The binder, a nanobody, covered a patch of glycerol dehydratase from Vagococcus carniphilus made up of one face of a helix, the neighbouring strands and a loop near the N-terminus. Every structure and binding outcome described here came from computational prediction, and none was measured.

Target sequence: MRVMVDLFVKPVIMFSYTKEVNQEIIQPILNGLEEEGIPFLLEEKEIMNINAEAYVGAVASSLQVGICCDEEMIVIHHKNLKEDEPYMMLTRYQTRPKEQLKNFGANAARLVKGIPFKVIE

Starting nanobody: QVQLVETGGGLVQAGGSLRLSCATSGFIFRLYIFGWYRQAPGKERELVASIFTDGSAQYADSVKGRFTISRDNAKNTISLEMNSLKPDDTAVYYCNIITGGSSSSDNWGQGTQVTVSS

Folding the sequences together gives this model.
Amino acid sequence: MRVMVDLFVKPVIMFSYTKEVNQEIIQPILNGLEEEGIPFLLEEKEIMNINAEAYVGAVASSLQVGICCDEEMIVIHHKNLKEDEPYMMLTRYQTRPKEQLKNFGANAARLVKGIPFKVIE
Amino acid sequence: QVQLVETGGGLVQAGGSLRLSCATSGFIFRLYIFGWYRQAPGKERELVASIFTDGSAQYADSVKGRFTISRDNAKNTISLEMNSLKPDDTAVYYCNIITGGSSSSDNWGQGTQVTVSS
């Protein structure tokens, strides 16, 4: 059991990724979140199921949104959805233009804010 | 390889001050939330201060007004300025990346000892 006092109360989107993911590849996605002004907590984890982990993050987040990726796909999830039905996903994301990745990250923040999404393509 | 190295501890009289430093490497520093933790003998490790990516900070009640956490994104370092030190602040101090449910990353450094004498 870790600390008796939990100092982490600032609302963040939970963003988990597997150790196989290159941090440089996810940077445009994180820039999209930063541009929209929504804070995130970035965590490397051993992940068995991308949809399930994104859902766990959404439930843990006071902003109700979780993001999870491995080397093949990235998922944005919401607390109010079914675990196996993520809000949106992007397959083969590591080969996509950086602007598409940035917009995908921005859309996680826009989901929190309830405003129109940016076009991915 | 993720690495966090704590320095700046020492022996100080009650009421004194120390400044701890945490040097980091092996990851893109500006993207993460960090915390300073402490562990006294026989006690569990506890989070005493955290600093978010935008530079905003949070503190345990026991250290509010006495400790200040800061980050330097250019140097990839986190600092803890400790003022008005009390014997109860005696502990090994560690820095680490804050995770969602635990500090379960195996990136803990050796820590730096702070001893406050009465």

Residues were numbered sequentially along each chain, without an antibody numbering scheme. Each step edited the incumbent, the best design up to that point, and was compared with it.

## Step 1: L31Y

L31Y in the binder's CDR1 raised predicted affinity greatly, and the variant became the incumbent. Leucine had packed against target L30 and L42. Tyrosine lay along the target helix, packing on Q27, L30 and E34 and hydrogen bonding to Q27 and N31, while binder R30 moved its hydrogen bond from Q27 to N31. A large ring with a polar tip probably suited this partly greasy, partly polar face.

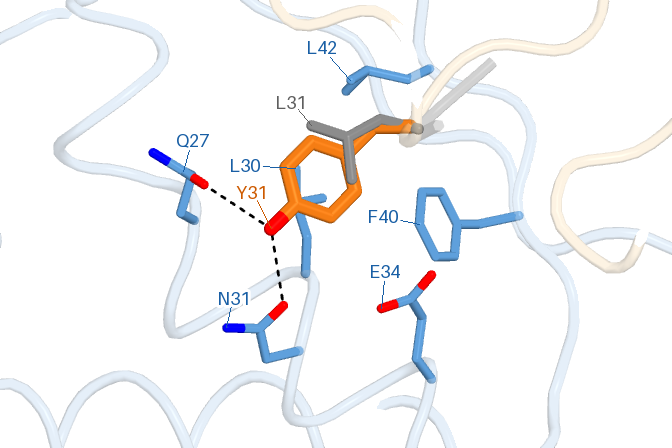
L31Y, with the old side chain in gray, the new one in orange and target residues, including Q27, L30, N31 and E34, in blue. In every panel, a dashed line is a polar contact in that particular model; a bond that most other predictions lack is treated as absent in the text.

## Step 2: Y32F and T99S

Y32F in CDR1 with T99S in CDR3 produced much weaker predicted binding. Phenylalanine still packed on target L42 and lay against Q23 but, lacking a hydroxyl, lost the hydrogen bonds to Y17 and Q23. Serine hydrogen bonded to target E43, where threonine had packed. Either change could have been responsible.

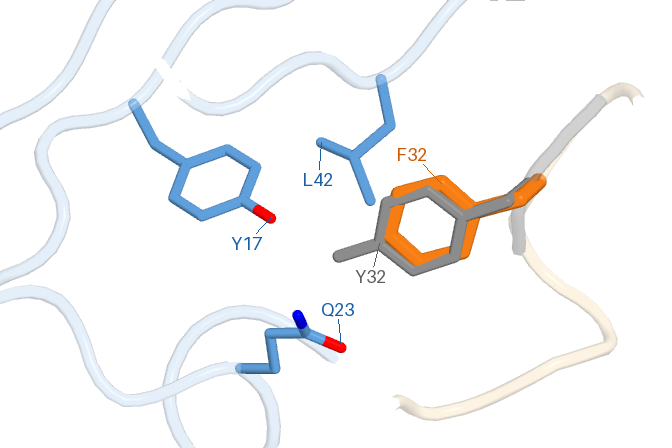
Y32F beside target Y17, Q23 and L42.

## Step 3: F52R and S56I

With F52R and S56I in CDR2, modelled binding weakened sharply. Binder F52 had packed on target K10, and S56 had hydrogen bonded to it; the variant could not be placed reliably. Setting arginine beside a lysine and removing a hydroxyl may both have been costly.

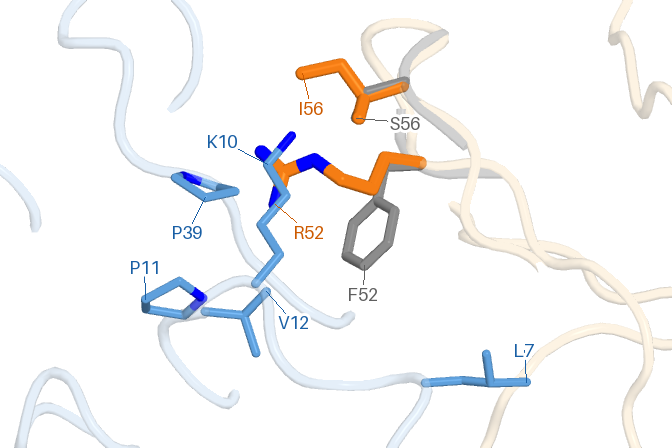
F52R and S56I, laid onto the earlier pose, near target K10, P11 and V12.

## Step 4: Y31M and Y32V

The variant carrying Y31M and Y32V was predicted to perform far worse than the incumbent. The two CDR1 tyrosines had spanned the target from its helix to Y17 and L42. Their replacements offered neither rings nor hydroxyls, and no convincing complex emerged.

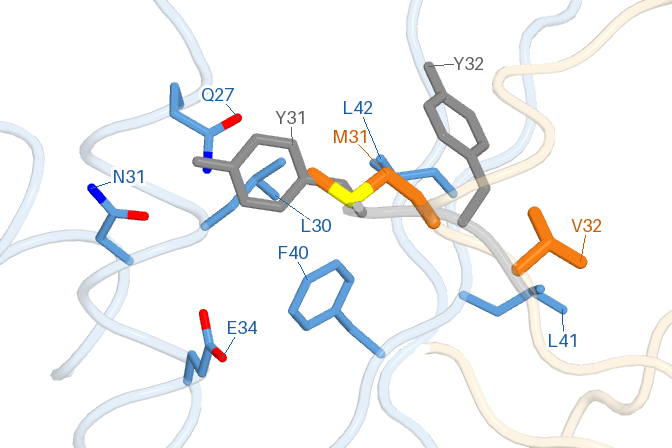
Y31M and Y32V near target Q27, L30, N31, E34 and L42.

## Step 5: Y32V and T99N

Y32V combined with T99N lowered predicted affinity steeply, leaving the binding mode uncertain. Valine was presumably too short to replace tyrosine against target Y17, Q23 and L42. However, the threonine that packed on target E43 was also gone, so the two effects could not be separated.

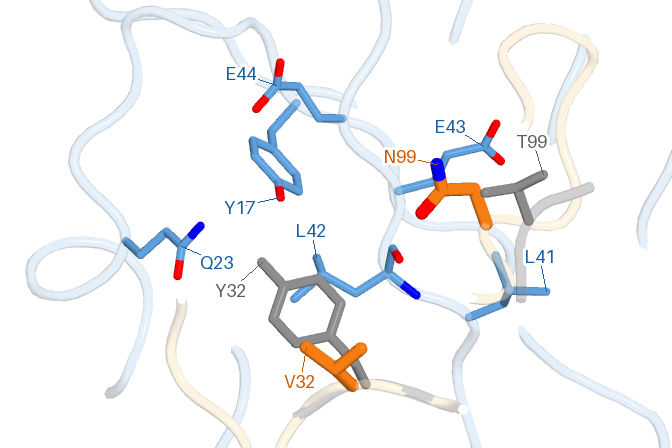
Y32V and T99N, laid onto the earlier pose, near target Y17, Q23, L42 and E43.

## Step 6: S56Y

S56Y alone gave much weaker computed binding. The CDR2 serine's hydrogen bond to target K10 gave way to ring packing, and binder S102 lost a hydrogen bond to target E43. The lysine seemed better served by a small polar partner than by added bulk.

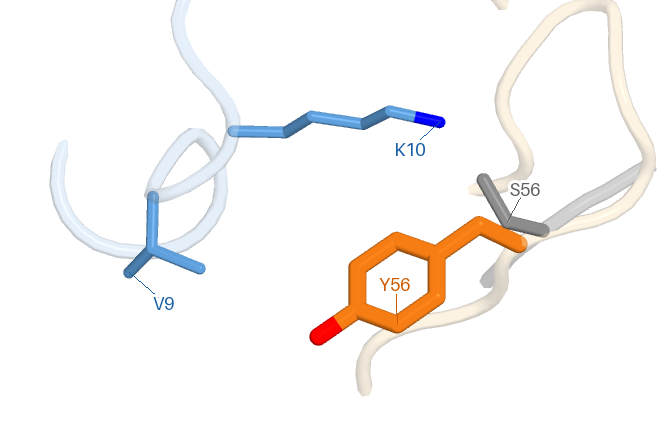
S56Y beside target V9 and K10.

## Step 7: I33F and D54S

With I33F in CDR1 and D54S in CDR2, predicted binding fell heavily. Isoleucine had packed on target L41, and aspartate had formed a salt bridge with target K10. The variant had no dependable pose, perhaps through crowding at the strand, loss of the charge pair, or both.

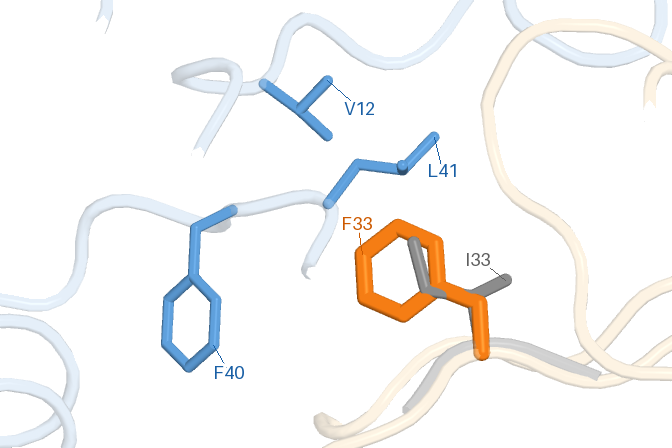
I33F, laid onto the earlier pose, near target V12, F40 and L41.

## Step 8: I28L and F52Y

The variant with I28L in CDR1 and F52Y in CDR2 performed better in the prediction and became the incumbent. Leucine kept the backbone hydrogen bond to target Q23 and the packing on Q23 and Q27, but left E24. Tyrosine packed on target V12 as well as K10. Binder Y31 gained packing on target F40, while its hydrogen bonds to Q27 and N31 disappeared, as did binder R30's to N31. Those bonds therefore seemed dispensable.

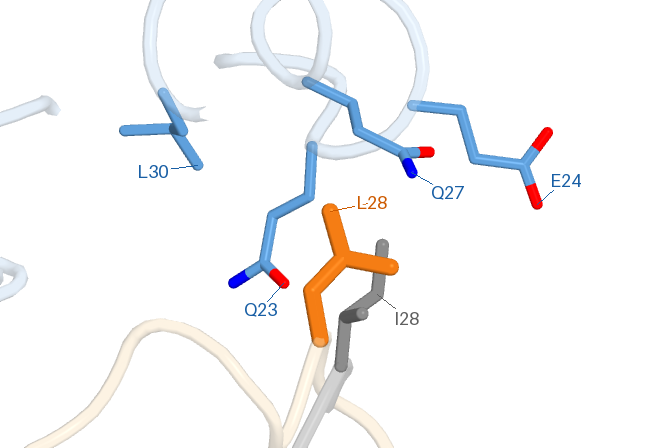
I28L against target Q23, E24, Q27 and L30.

## Step 9: F27L and Y52K

F27L in CDR1 together with Y52K cut predicted affinity severely, and no trustworthy arrangement was found. Binder F27 had only grazed target Q23, whereas Y52 had rested on K10 and V12. A positive charge beside target K10 was again a suspect, although F27 may have supported its own loop.

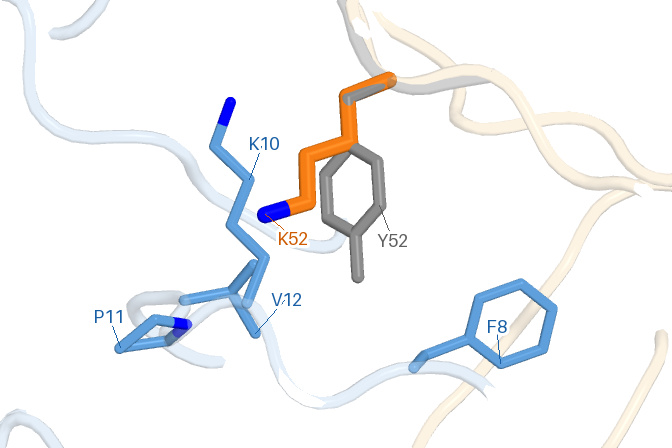
Y52K, laid onto the earlier pose, near target F8, K10 and V12.

## Step 10: I33R and G101L

I33R with the CDR3 edit G101L yielded far weaker modelled binding and an unresolved pose. Arginine put a charge where isoleucine had met the hydrophobic target L41. Glycine had hardly contacted target E43, but leucine could have restricted the loop's shape.

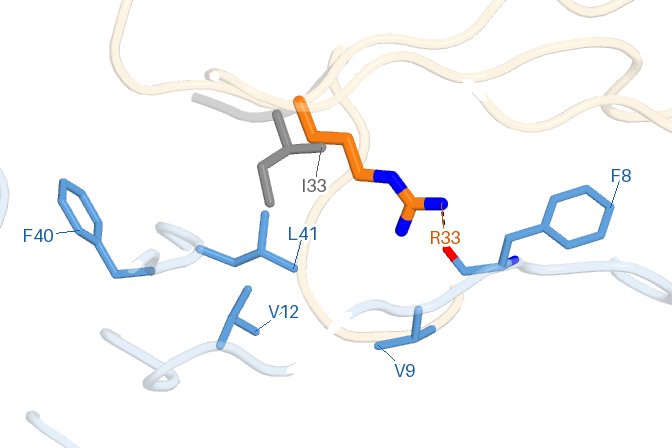
I33R near target F8, V12, F40 and L41.

## Step 11: Y52I and T99N

With Y52I and T99N, predicted binding deteriorated greatly. The binder shifted, and isoleucine packed on target F8 instead of K10 and V12. Asparagine left target E43, packed on M4 and made hydrogen bonds to the backbone of L42 and E44. Binder Y31 gained hydrogen bonds to the helix, but S56 and Q58 lost theirs to target K10 and the V9 backbone. The new contacts apparently did not repay the loosened hold on the target loop.

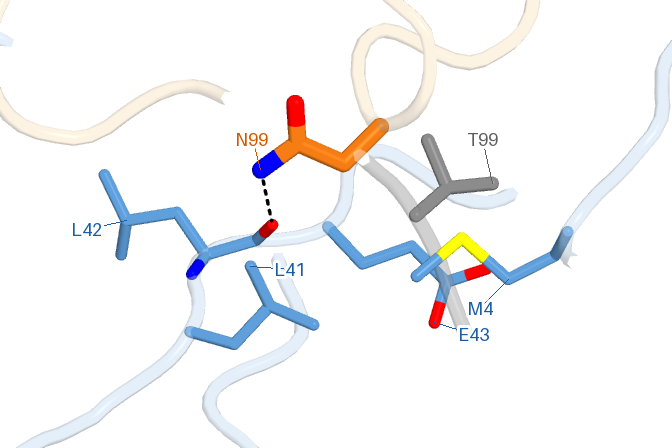
T99N near target M4, L41, L42 and E43.

## Step 12: L28I

The L28I variant was predicted to perform worse than the incumbent. Isoleucine regained packing on target E24, and binder Y31 recovered a hydrogen bond to N31 and packing on E34 but lost F40. Reversing this one edit showed that leucine contributed in its own right, possibly by letting Y31 settle against target F40.

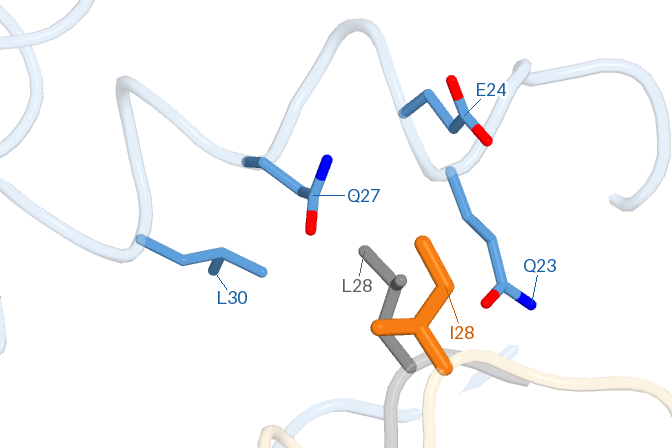
L28I against target Q23, E24, Q27 and L30.

## Step 13: Y31L and S104H

Y31L with S104H in CDR3 reduced predicted affinity drastically, and the binder found no secure placement. Tyrosine had packed on target Q27, L30 and F40; serine had made a backbone hydrogen bond to E44 and packed on K45 and E46. The result agreed with the earlier preference for tyrosine, though histidine may have added to the loss.

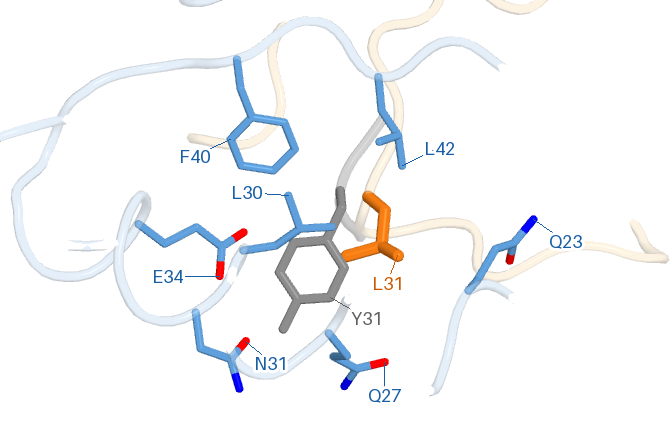
Y31L near target Q27, L30, F40 and L42.

## Step 14: I98V and S104G

I98V and S104G, both in CDR3, produced tighter predicted binding and were carried forward as the incumbent. Valine packed on target F8, as isoleucine had, while glycine gave up serine's contacts with E44, K45 and E46. The contacts did not explain the gain, and neither edit was tested alone.

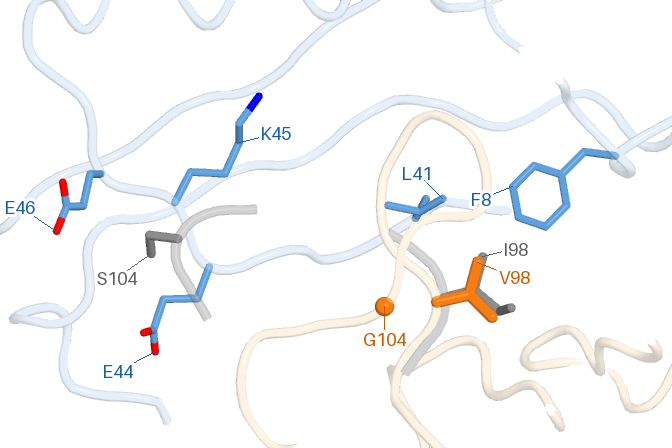
I98V and S104G with target F8, E44, K45 and E46.

## Step 15: G101T

With G101T, modelled binding held roughly steady, and the incumbent was retained. Glycine had merely brushed target M4 and V5, and threonine made no lasting contact, suggesting that this CDR3 position lay at the margin of the interface.

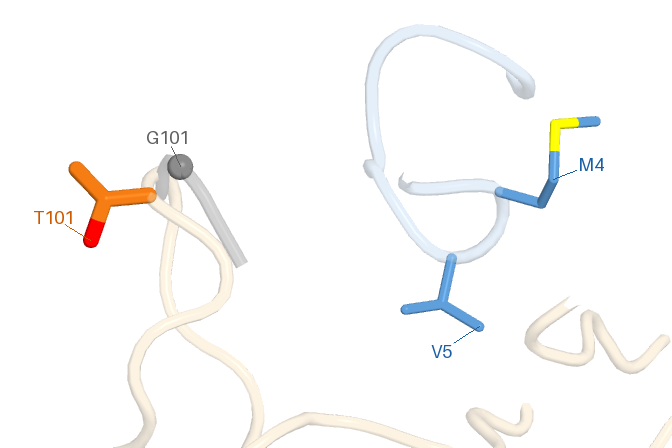
G101T near target M4 and V5.

## Step 16: T99N

T99N on its own was predicted to perform far worse than the incumbent. Threonine had packed on target E43, and with asparagine no credible pose remained. Its branched, methyl-bearing side chain probably fitted the strand better, consistent with the losses in every variant that carried asparagine or serine here.

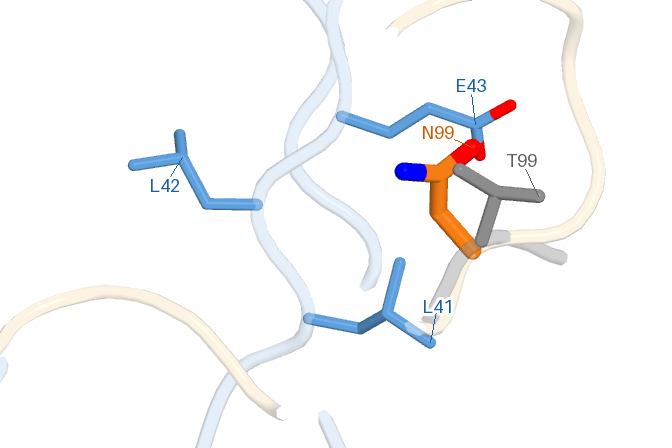
T99N, laid onto the earlier pose, near target L41, L42 and E43.

## Step 17: S102T

S102T left predicted affinity about level with the incumbent and was not kept. Serine had only skimmed target D6, L7 and F8, and threonine formed no persistent contact, so the extra methyl group seemingly had little to act on.

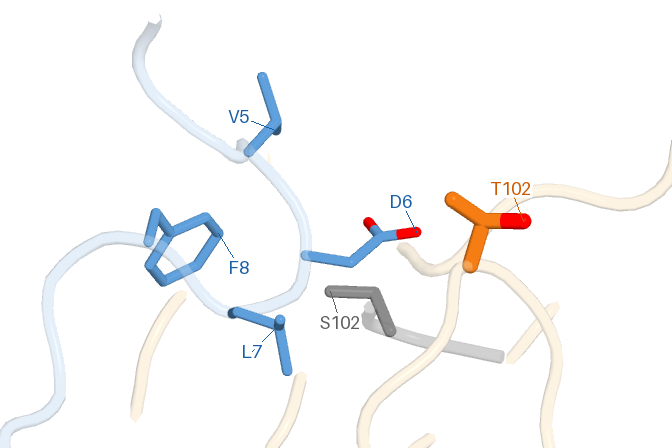
S102T near target V5, D6, L7 and F8.

## What the predictions favored

The best design was that of step 14, carrying I28L, L31Y, F52Y, I98V and S104G. It had a confidently modelled interface and was predicted to bind far better than the starting nanobody.

Final sequence: QVQLVETGGGLVQAGGSLRLSCATSGFLFRYYIFGWYRQAPGKERELVASIYTDGSAQYADSVKGRFTISRDNAKNTISLEMNSLKPDDTAVYYCNIVTGGSSGSDNWGQGTQVTVSS

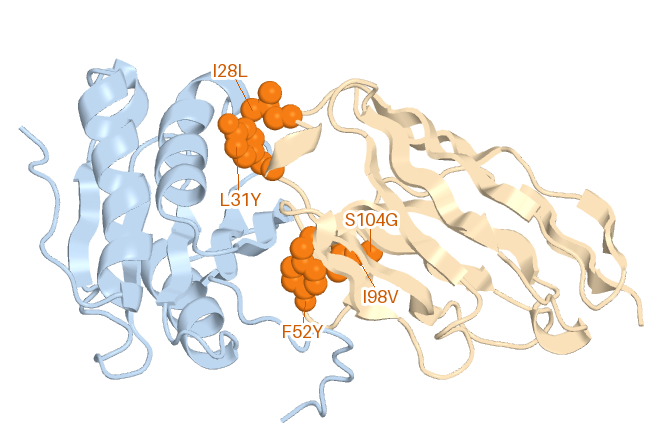
The final complex, with the target in pale blue, the binder in pale orange and side chains that differ from the start as orange spheres.

Along the target helix, the predictions favored leucine over isoleucine at binder position 28 and tyrosine at 31, whose packing on Q27, L30, E34 and F40 seemed to matter more than its hydrogen bonds. Binder R30 added a salt bridge to target E34. On the strands, the favored design kept binder Y32 hydrogen bonded to Y17 and to the helix's Q23, the aliphatic I33 against L41, and T99 and the G100 backbone against E43. Around target K10, it placed an aromatic ring at binder position 52, an acid at 54 and a small hydroxyl at 56, while binder L47 and V98 covered the nearby L7 and F8.

The clearest changes to avoid were asparagine at binder position 99 and tyrosine at 56, each heavily penalized alone. Positive charge at 33 or 52, a ring at 33, and removal of the Y32 hydroxyl or the D54 charge were also disfavored, but only in paired edits. Positions 101 and 102 accepted threonine with no predicted benefit.